The target was a Zn finger protein from Thermoproteus.

Target sequence: MIVFQTDFKCPRCGRLLTFVEDDSAIWLGCDHCLRYVKIDRRGVRRYWNYVQHRVLWRDLLRDLYESFELAVVS

Starting antibody Fv, with heavy (H:) and light (L:) chains each numbered sequentially: VH: QVQLVESGAEVKKPGSSVKVSCKASGGSDISPISSWVRQAPGQGPEWMGGIARFVGLTKYAPKFQGRVTITADDFAGTVYMELSSLRSEDTAMYYCAKMRYLGNNFVLAVWGKGTTVTVSS VL: QSVLTQPPSVSAAPGQKVTISCSGSSSDIENSYISWYQQLPGTAPKLLIYDNNKRPSGIPDRFSGSKSGTSATLGITGLQTGDEADYYCGTSDRRNLLIYVFGGGTKLTVL

Predicted complex (target, then binder):
Amino acid sequence: MIVFQTDFKCPRCGRLLTFVEDDSAIWLGCDHCLRYVKIDRRGVRRYWNYVQHRVLWRDLLRDLYESFELAVVS
Amino acid sequence: QVQLVESGAEVKKPGSSVKVSCKASGGSDISPISSWVRQAPGQGPEWMGGIARFVGLTKYAPKFQGRVTITADDFAGTVYMELSSLRSEDTAMYYCAKMRYLGNNFVLAVWGKGTTVTVSS
Amino acid sequence: QSVLTQPPSVSAAPGQKVTISCSGSSSDIENSYISWYQQLPGTAPKLLIYDNNKRPSGIPDRFSGSKSGTSATLGITGLQTGDEADYYCGTSDRRNLLIYVFGGGTKLTVL
């Protein structure tokens, strides 16, 4: 299990968002507002780059952050 | 460069339904936030609805509420728009579009080429 | 629902400057971030301006945007025949960012 604070700010409270990764999923969310977005193992596989043989983490995190922002503001 | 590809053009009878698909091609850019937009001949674009897949959110324009359904296939990354109870006024070009947060707002950053739905007797 | 109003058409000669306005039916446009889309004949729209006045990569600086009060403006200088297109303003709804609204559009003719 991997846990760290990101540089992304919660649009509601301004605190830094927390990244969590375990064997089944990735989470990005605000521990203060208690709001989270999740992508499971199948969703992570969609960010696999077959040429570079790696997960495109920048694209994945951008999509998670934009989804979080949309959910919290809406 | 991400490209969005809608399913092929369709000709439909009044009262029937149409289901149009959209998927991203090229690159690895998978859009979890998408919109459907239509444009009747000689008219401006009309936002029909959108989906934010990772948060389970779907919104529809009031004009289409009750007739439009937008869904996504989590495994294939395909987004669908189904419009029911078709009328001749539904004859239009239908676009899918990827939404992005740029600056301080969302925009329709990438558009598909569009697909024609023709409703005639 | 918000309604964005644009003039139906504008025209100008090659090399000239033109402006296209986008106004709201309410003061909501004052707190909105306006985007502009260009639709060349027979093609899909493409993003031209976002965040009122910012250009995506690849958009030449002769395209500009501004916003004042309840009106947003697209400016095009050094008009070229290839600029002949339909232009649309748009924005997300202030309460639900997934909801989007377009202006009715403006046909630019380059004479």

No experimental measurements were used: all structures and binding effects are computational predictions.

## Candidate 1

H:F54Y/H:A109D was strongly disfavored by the calculation. In the parent sequence, H:Phe54 of CDR-H2 lay against the target's Ile39 and Tyr47 (target residues carry no prefix), while H:Ala109 of CDR-H3 made no consistent contact. The candidate could not be placed reliably on the target, so contacts could not explain the result.

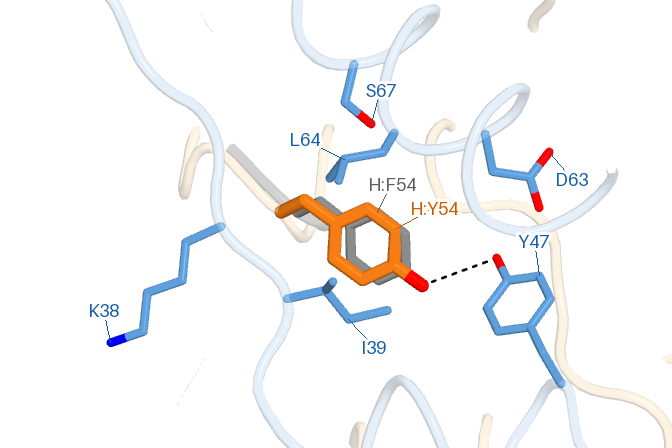
H:F54Y near the target's Lys38, Ile39 and Tyr47, with the old side chain in gray, the new one in orange and target residues in blue. Here and below, any dashes link polar atoms that lie close in one sampled model; the discussion ignores those that don't recur across predictions.

## Candidate 2

The calculation also strongly disfavored H:I30L/H:R100E, and its binding mode was uncertain. H:Ile30 of CDR-H1 had no stable contact, but H:Arg100 of CDR-H3 had formed salt bridges with Asp63 and Glu66, despite lying near Arg62. A glutamate there would probably be repelled by both helical carboxylates.

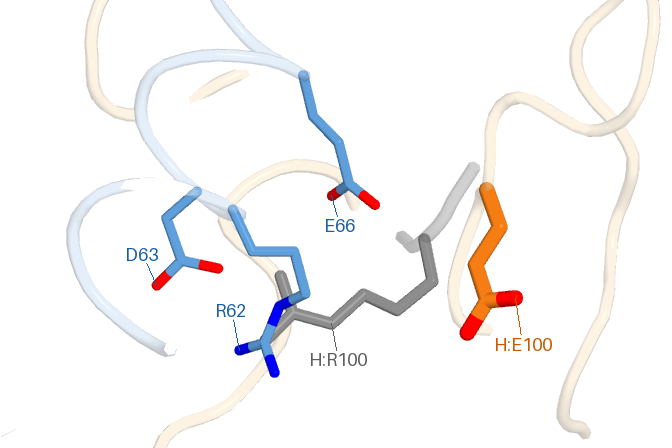
H:R100E beside Arg62, Asp63 and Glu66.

## Candidate 3

H:P32Y/H:R53W was computed to be highly unfavorable. H:Pro32 of CDR-H1 had rested against Asp63, and H:Arg53 of CDR-H2 had been near the similarly charged Arg46. Tryptophan removed that charge, but two bulky rings may have been hard to accommodate. No dependable complex emerged to test this reading.

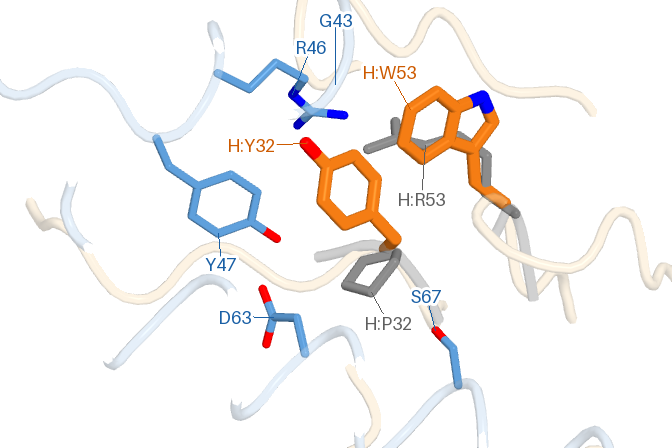
H:P32Y/H:R53W near Arg46, Tyr47 and Asp63.

## Candidate 4

Combining H:P32Y/L:N96Q gave another highly unfavorable prediction, again without a well-defined complex. L:Asn96 of CDR-L3 had only grazed Ser74. The substitution shared with candidate 3 suggested that compact, rigid proline suited the position against Asp63 better than tyrosine, although it was never tested alone.

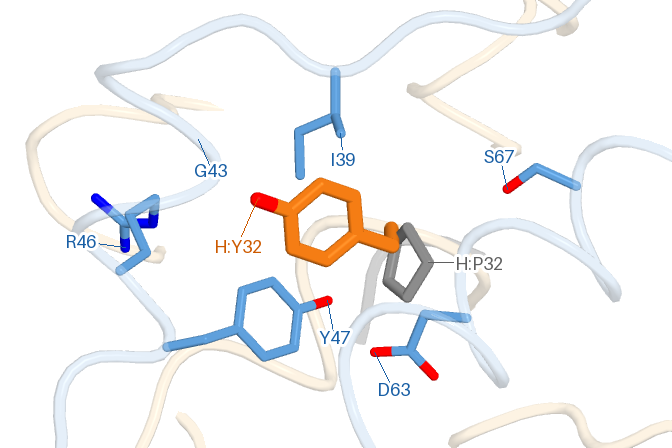
H:P32Y near Arg46, Tyr47 and Asp63.

## Candidate 5

H:F54Y/L:L97K was favored by the calculation and became the parent sequence. H:Tyr54 kept the contact with Ile39, added packing against Lys38 and Asp63, and hydrogen-bonded to Tyr47. Its backbone also hydrogen-bonded to that of Lys38, in a target strand. In CDR-L3, L:Leu97 had lain against Val73, whereas L:Lys97 formed a salt bridge with Glu69.

Elsewhere, H:Ser28 gained a hydrogen bond to Asp59, the H:Ile30 backbone gained one to Arg46, and H:Val55 reached Leu70, while H:Ile33 left Glu66. Either substitution could have contributed. Since tyrosine was accepted here, H:A109D became the likelier liability in candidate 1.

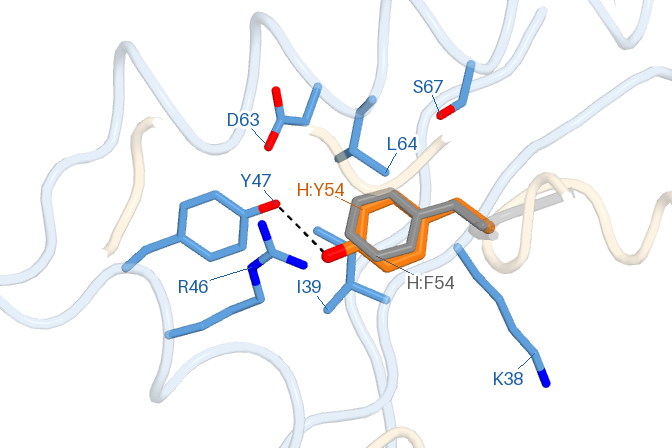
H:F54Y among Lys38, Ile39, Tyr47 and Asp63.

## Candidate 6

The calculation favored H:I30S/H:V55A, and both substitutions were carried forward. H:Ser30 preserved the backbone hydrogen bond to Arg46 and added one through its side chain, a plausible advantage of a hydroxyl beside arginine. In CDR-H2, H:Val55 had packed against Val37, Ser67, Leu70 and Ala71, whereas H:Ala55 only brushed Arg35, Val37, Ser67 and Ala71. The smaller residue may have let the loop settle more easily, but its effect was not separable from that of the serine.

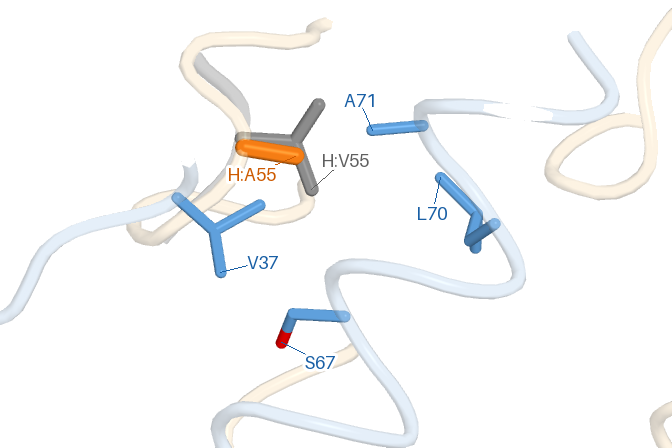
H:V55A facing Val37, Ser67, Leu70 and Ala71.

## Candidate 7

H:Y54L/H:A55V was strongly disfavored. H:Tyr54 had hydrogen-bonded to Lys38 and Tyr47 and packed against both, as well as Ile39, Asp63 and Leu64. Leucine contacted only Ser67. Valine regained packing on Val37, Ser67 and Ala71, but H:Arg53 approached Arg46 again and framework residue H:Phe75 left Arg45. Loss of the aromatic anchor probably contributed heavily.

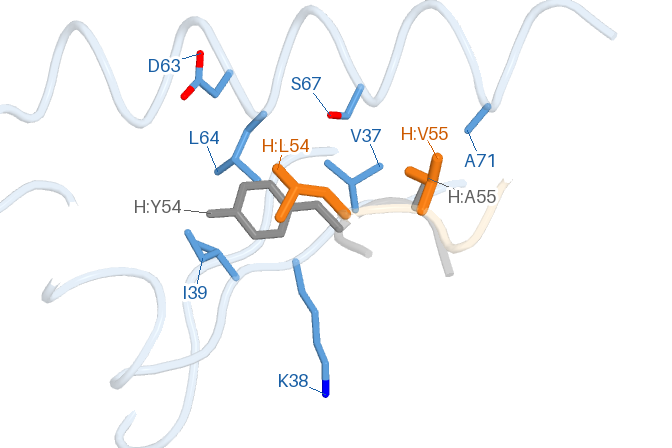
H:Y54L/H:A55V near Val37, Lys38, Ile39, Ser67 and Ala71.

## Candidate 8

For H:S28W/H:R100W, the computed effect was highly unfavorable, and no reliable binding mode was found. H:Ser28 of CDR-H1 had only marginal contact with Arg46. Tryptophan at H:100 could not reproduce the salt bridges to Asp63 and Glu66, a likely cost, although added bulk at H:28 may also have mattered.

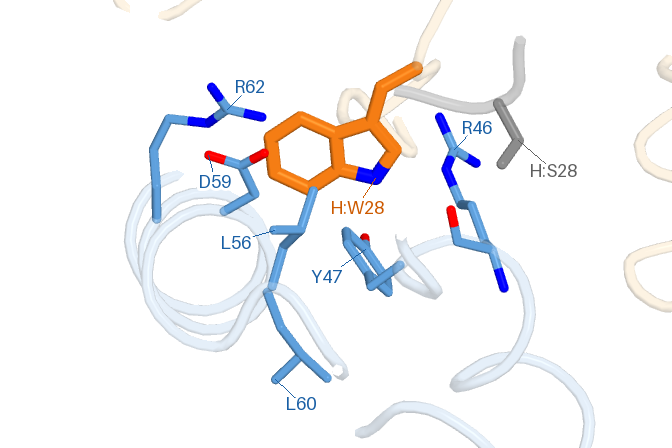
H:S28W laid onto the parent's pose, near Arg46, Tyr47 and Asp59.

## Candidate 9

H:L57Y/H:R100S was likewise strongly disfavored, leaving the complex unresolved. H:Leu57 of CDR-H2 had lightly touched Leu70 and Ala71. Serine at H:100 was uncharged and too short to bridge the acidic pair. Acidic, aromatic and small polar replacements had now all accompanied large predicted losses, pointing to a need for the arginine, though each had come with a second substitution.

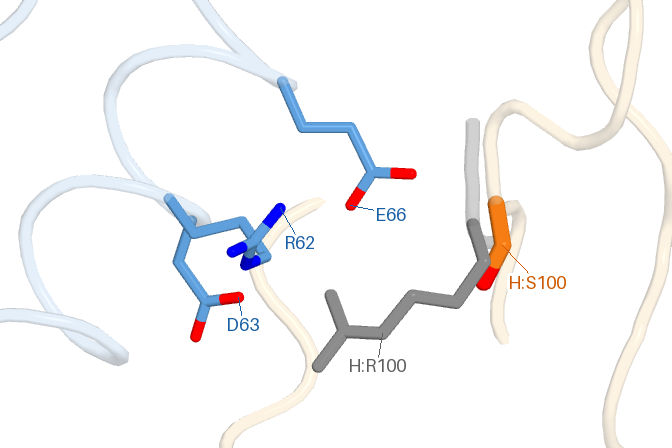
H:R100S beside Arg62, Asp63 and Glu66.

## Candidate 10

H:S31R/H:Y101H was computed to be unfavorable. In CDR-H3, histidine preserved the tyrosine's backbone hydrogen bond to Glu66 and its packing on Glu66 and Glu69. In CDR-H1, H:Ser31 had made a backbone hydrogen bond to Arg46, but H:Arg31 merely grazed Asp63, and the backbone bond of H:Ser30 shifted from Arg46 to Tyr47. This rearrangement, perhaps caused by a new positive charge near Arg46, seemed the likelier explanation.

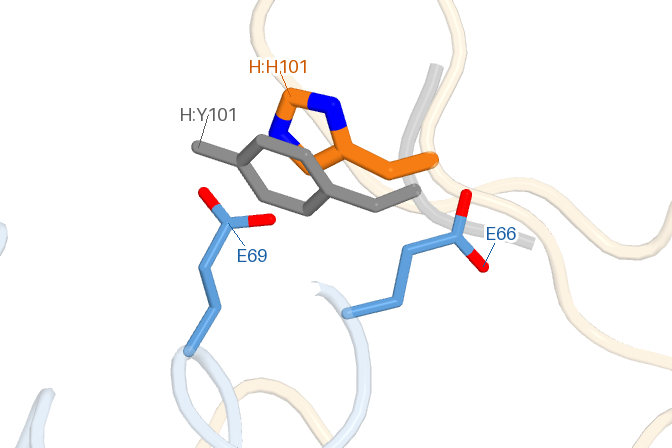
H:Y101H against Glu66 and Glu69.

## Candidate 11

The calculation disfavored H:F106L/L:N96S. H:Phe106 of CDR-H3 had spanned Glu66, Glu69 and Leu70, while leucine reached only Leu70, suggesting that a broad ring covered this helix better. L:Ser96, like the asparagine, scarcely met Ser74. H:Tyr54 gained a hydrogen bond to Arg46 and H:Leu57 packed against Leu70, but H:Ser30 lost its backbone bond to Arg46 and H:Arg53 drew near that residue.

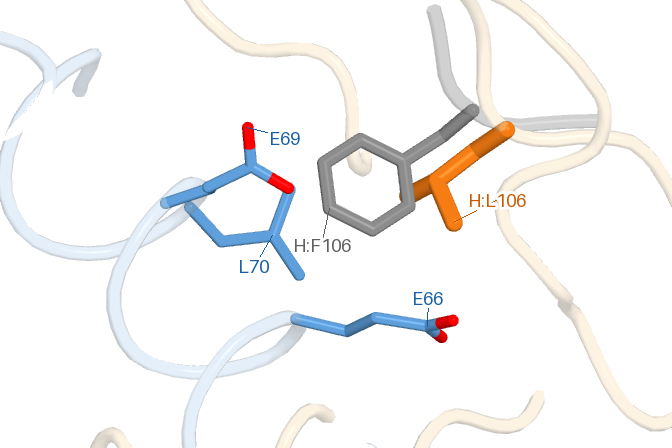
H:F106L facing Glu66, Glu69 and Leu70.

## Candidate 12

H:S28G/H:A55V proved highly unfavorable in the calculation. Glycine gave up a slight contact with Arg46, and valine packed more closely than alanine on Ser67, Leu70 and Ala71. As in candidate 11, Arg46 lost the H:Ser30 backbone bond and was approached by H:Arg53. Both returns to valine had thus been disfavored, but glycine may also have loosened CDR-H1, and the contacts did not fully explain so large an effect.

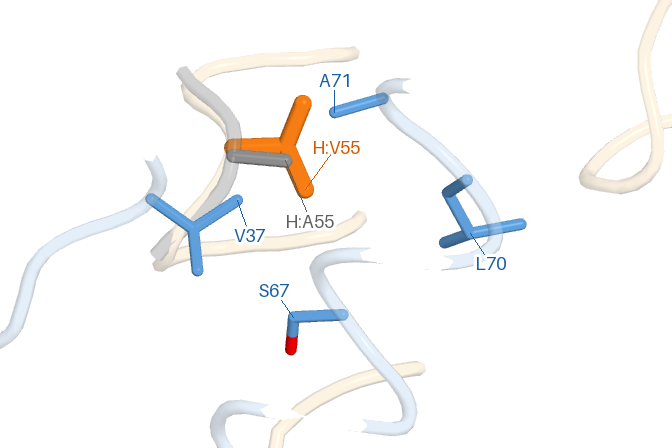
H:A55V beside Val37, Ser67, Leu70 and Ala71.

## Candidate 13

H:I33S/H:Y54F was disfavored. In CDR-H1, serine reduced the hydrophobic packing of H:Ile33 on Leu70 to light contact with Ser67 and Leu70. H:Phe54 retained the backbone bond to Lys38 and most of the packing, but lost Tyr47. The H:Ser30 backbone bond to Arg46 also disappeared. The milder penalty than in candidate 7 was consistent with the ring doing much of the work and the hydroxyl adding to it, although the accompanying substitutions differed.

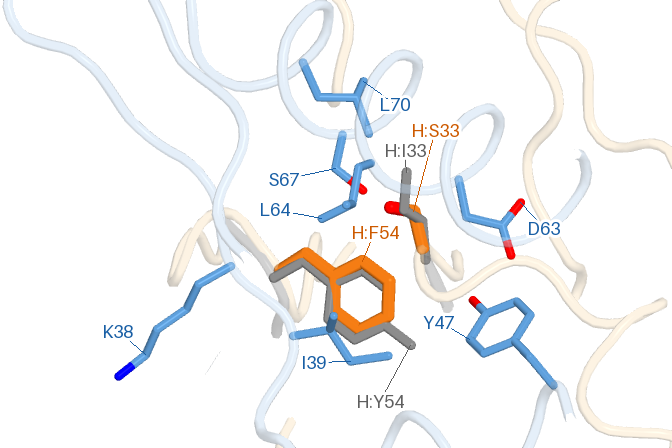
H:I33S/H:Y54F near Lys38, Ile39, Tyr47, Ser67 and Leu70.

## Candidate 14

The computed effect of H:S28Y/H:F106Y was unfavorable. H:Tyr28 only skimmed Arg46, Tyr47 and Asp59. H:Tyr106 kept the packing on Glu69 and Leu70 and added hydrogen bonds to Glu69 and to the backbone of Glu66 and Leu70. However, H:Tyr101 lost Glu69, H:Ser30 lost its backbone bond to Arg46, and H:Arg53 again neared Arg46. The new bonds may not have offset these changes and the cost of burying a hydroxyl.

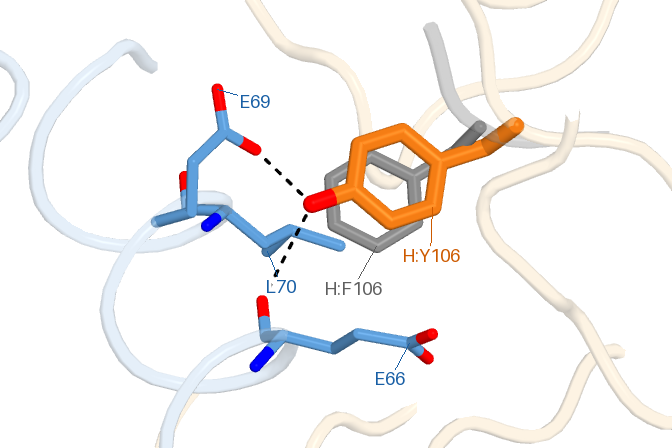
H:F106Y against Glu66, Glu69 and Leu70.

## Candidate 15

H:R53E/H:Y101P was favored by the calculation and was retained. H:Arg53 had no stable contact in the parent sequence and had repeatedly approached Arg46 in disfavored candidates. Glutamate turned that potential repulsion into a salt bridge. H:Pro101 kept the packing on Glu66 and Glu69 but lost the backbone hydrogen bond, and H:Phe106 left Glu66. The charge reversal offered the clearest explanation, although proline may also have helped by stiffening CDR-H3.

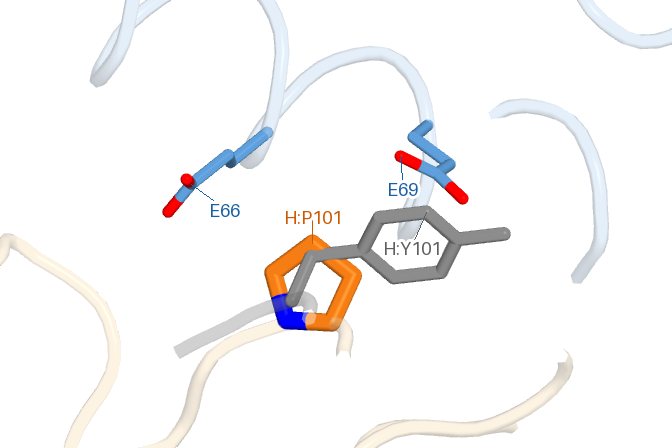
H:Y101P against Glu66 and Glu69.

## Preferences of the target

Candidate 15 was the best design overall, with a confidently modelled interface, and was strongly favored over the starting antibody. It carried H:I30S/H:R53E/H:F54Y/H:V55A/H:Y101P/L:L97K.

Final sequence: VH: QVQLVESGAEVKKPGSSVKVSCKASGGSDSSPISSWVRQAPGQGPEWMGGIAEYAGLTKYAPKFQGRVTITADDFAGTVYMELSSLRSEDTAMYYCAKMRPLGNNFVLAVWGKGTTVTVSS VL: QSVLTQPPSVSAAPGQKVTISCSGSSSDIENSYISWYQQLPGTAPKLLIYDNNKRPSGIPDRFSGSKSGTSATLGITGLQTGDEADYYCGTSDRRNKLIYVFGGGTKLTVL

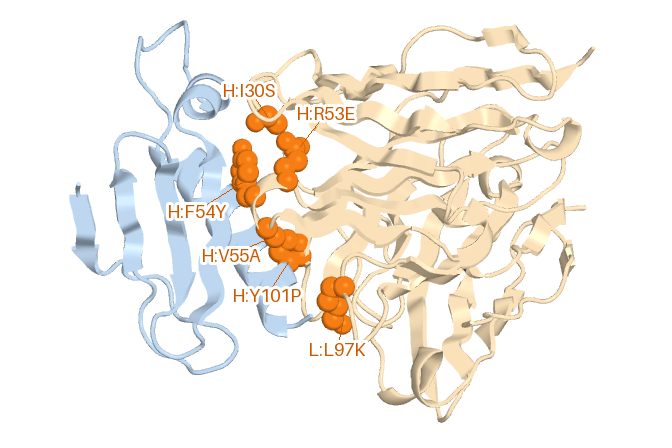
The final complex, with the target in pale blue, the antibody in pale orange and side chains that differ from the start as orange spheres.

Because substitutions came in pairs, individual preferences remained inferences. The predictions favored tyrosine at H:54, lying across Lys38, Ile39, Asp63 and Leu64 and hydrogen-bonding to Lys38, Arg46 and Tyr47, with a small alanine beside it at H:55. They also favored complementary charges: arginine at H:100 for Asp63 and Glu66, and glutamate at H:53 for Arg46, supported by serine at H:30.

Along the helix, the preferred contacts were largely nonpolar, with H:Pro32 on Asp63, H:Pro101 on Glu66 and Glu69, and H:Ile33, H:Phe106 and L:Leu98 around Leu70. H:Phe75 lay against Arg42. Lysine was accepted at L:97, although in the final model it contacted Val73 and Ser74 instead of forming its earlier salt bridge.

The predictions argued against replacing H:Arg100, removing the ring at H:54 or H:106, introducing bulky side chains at H:28 or H:32, and placing positive charge near Arg46.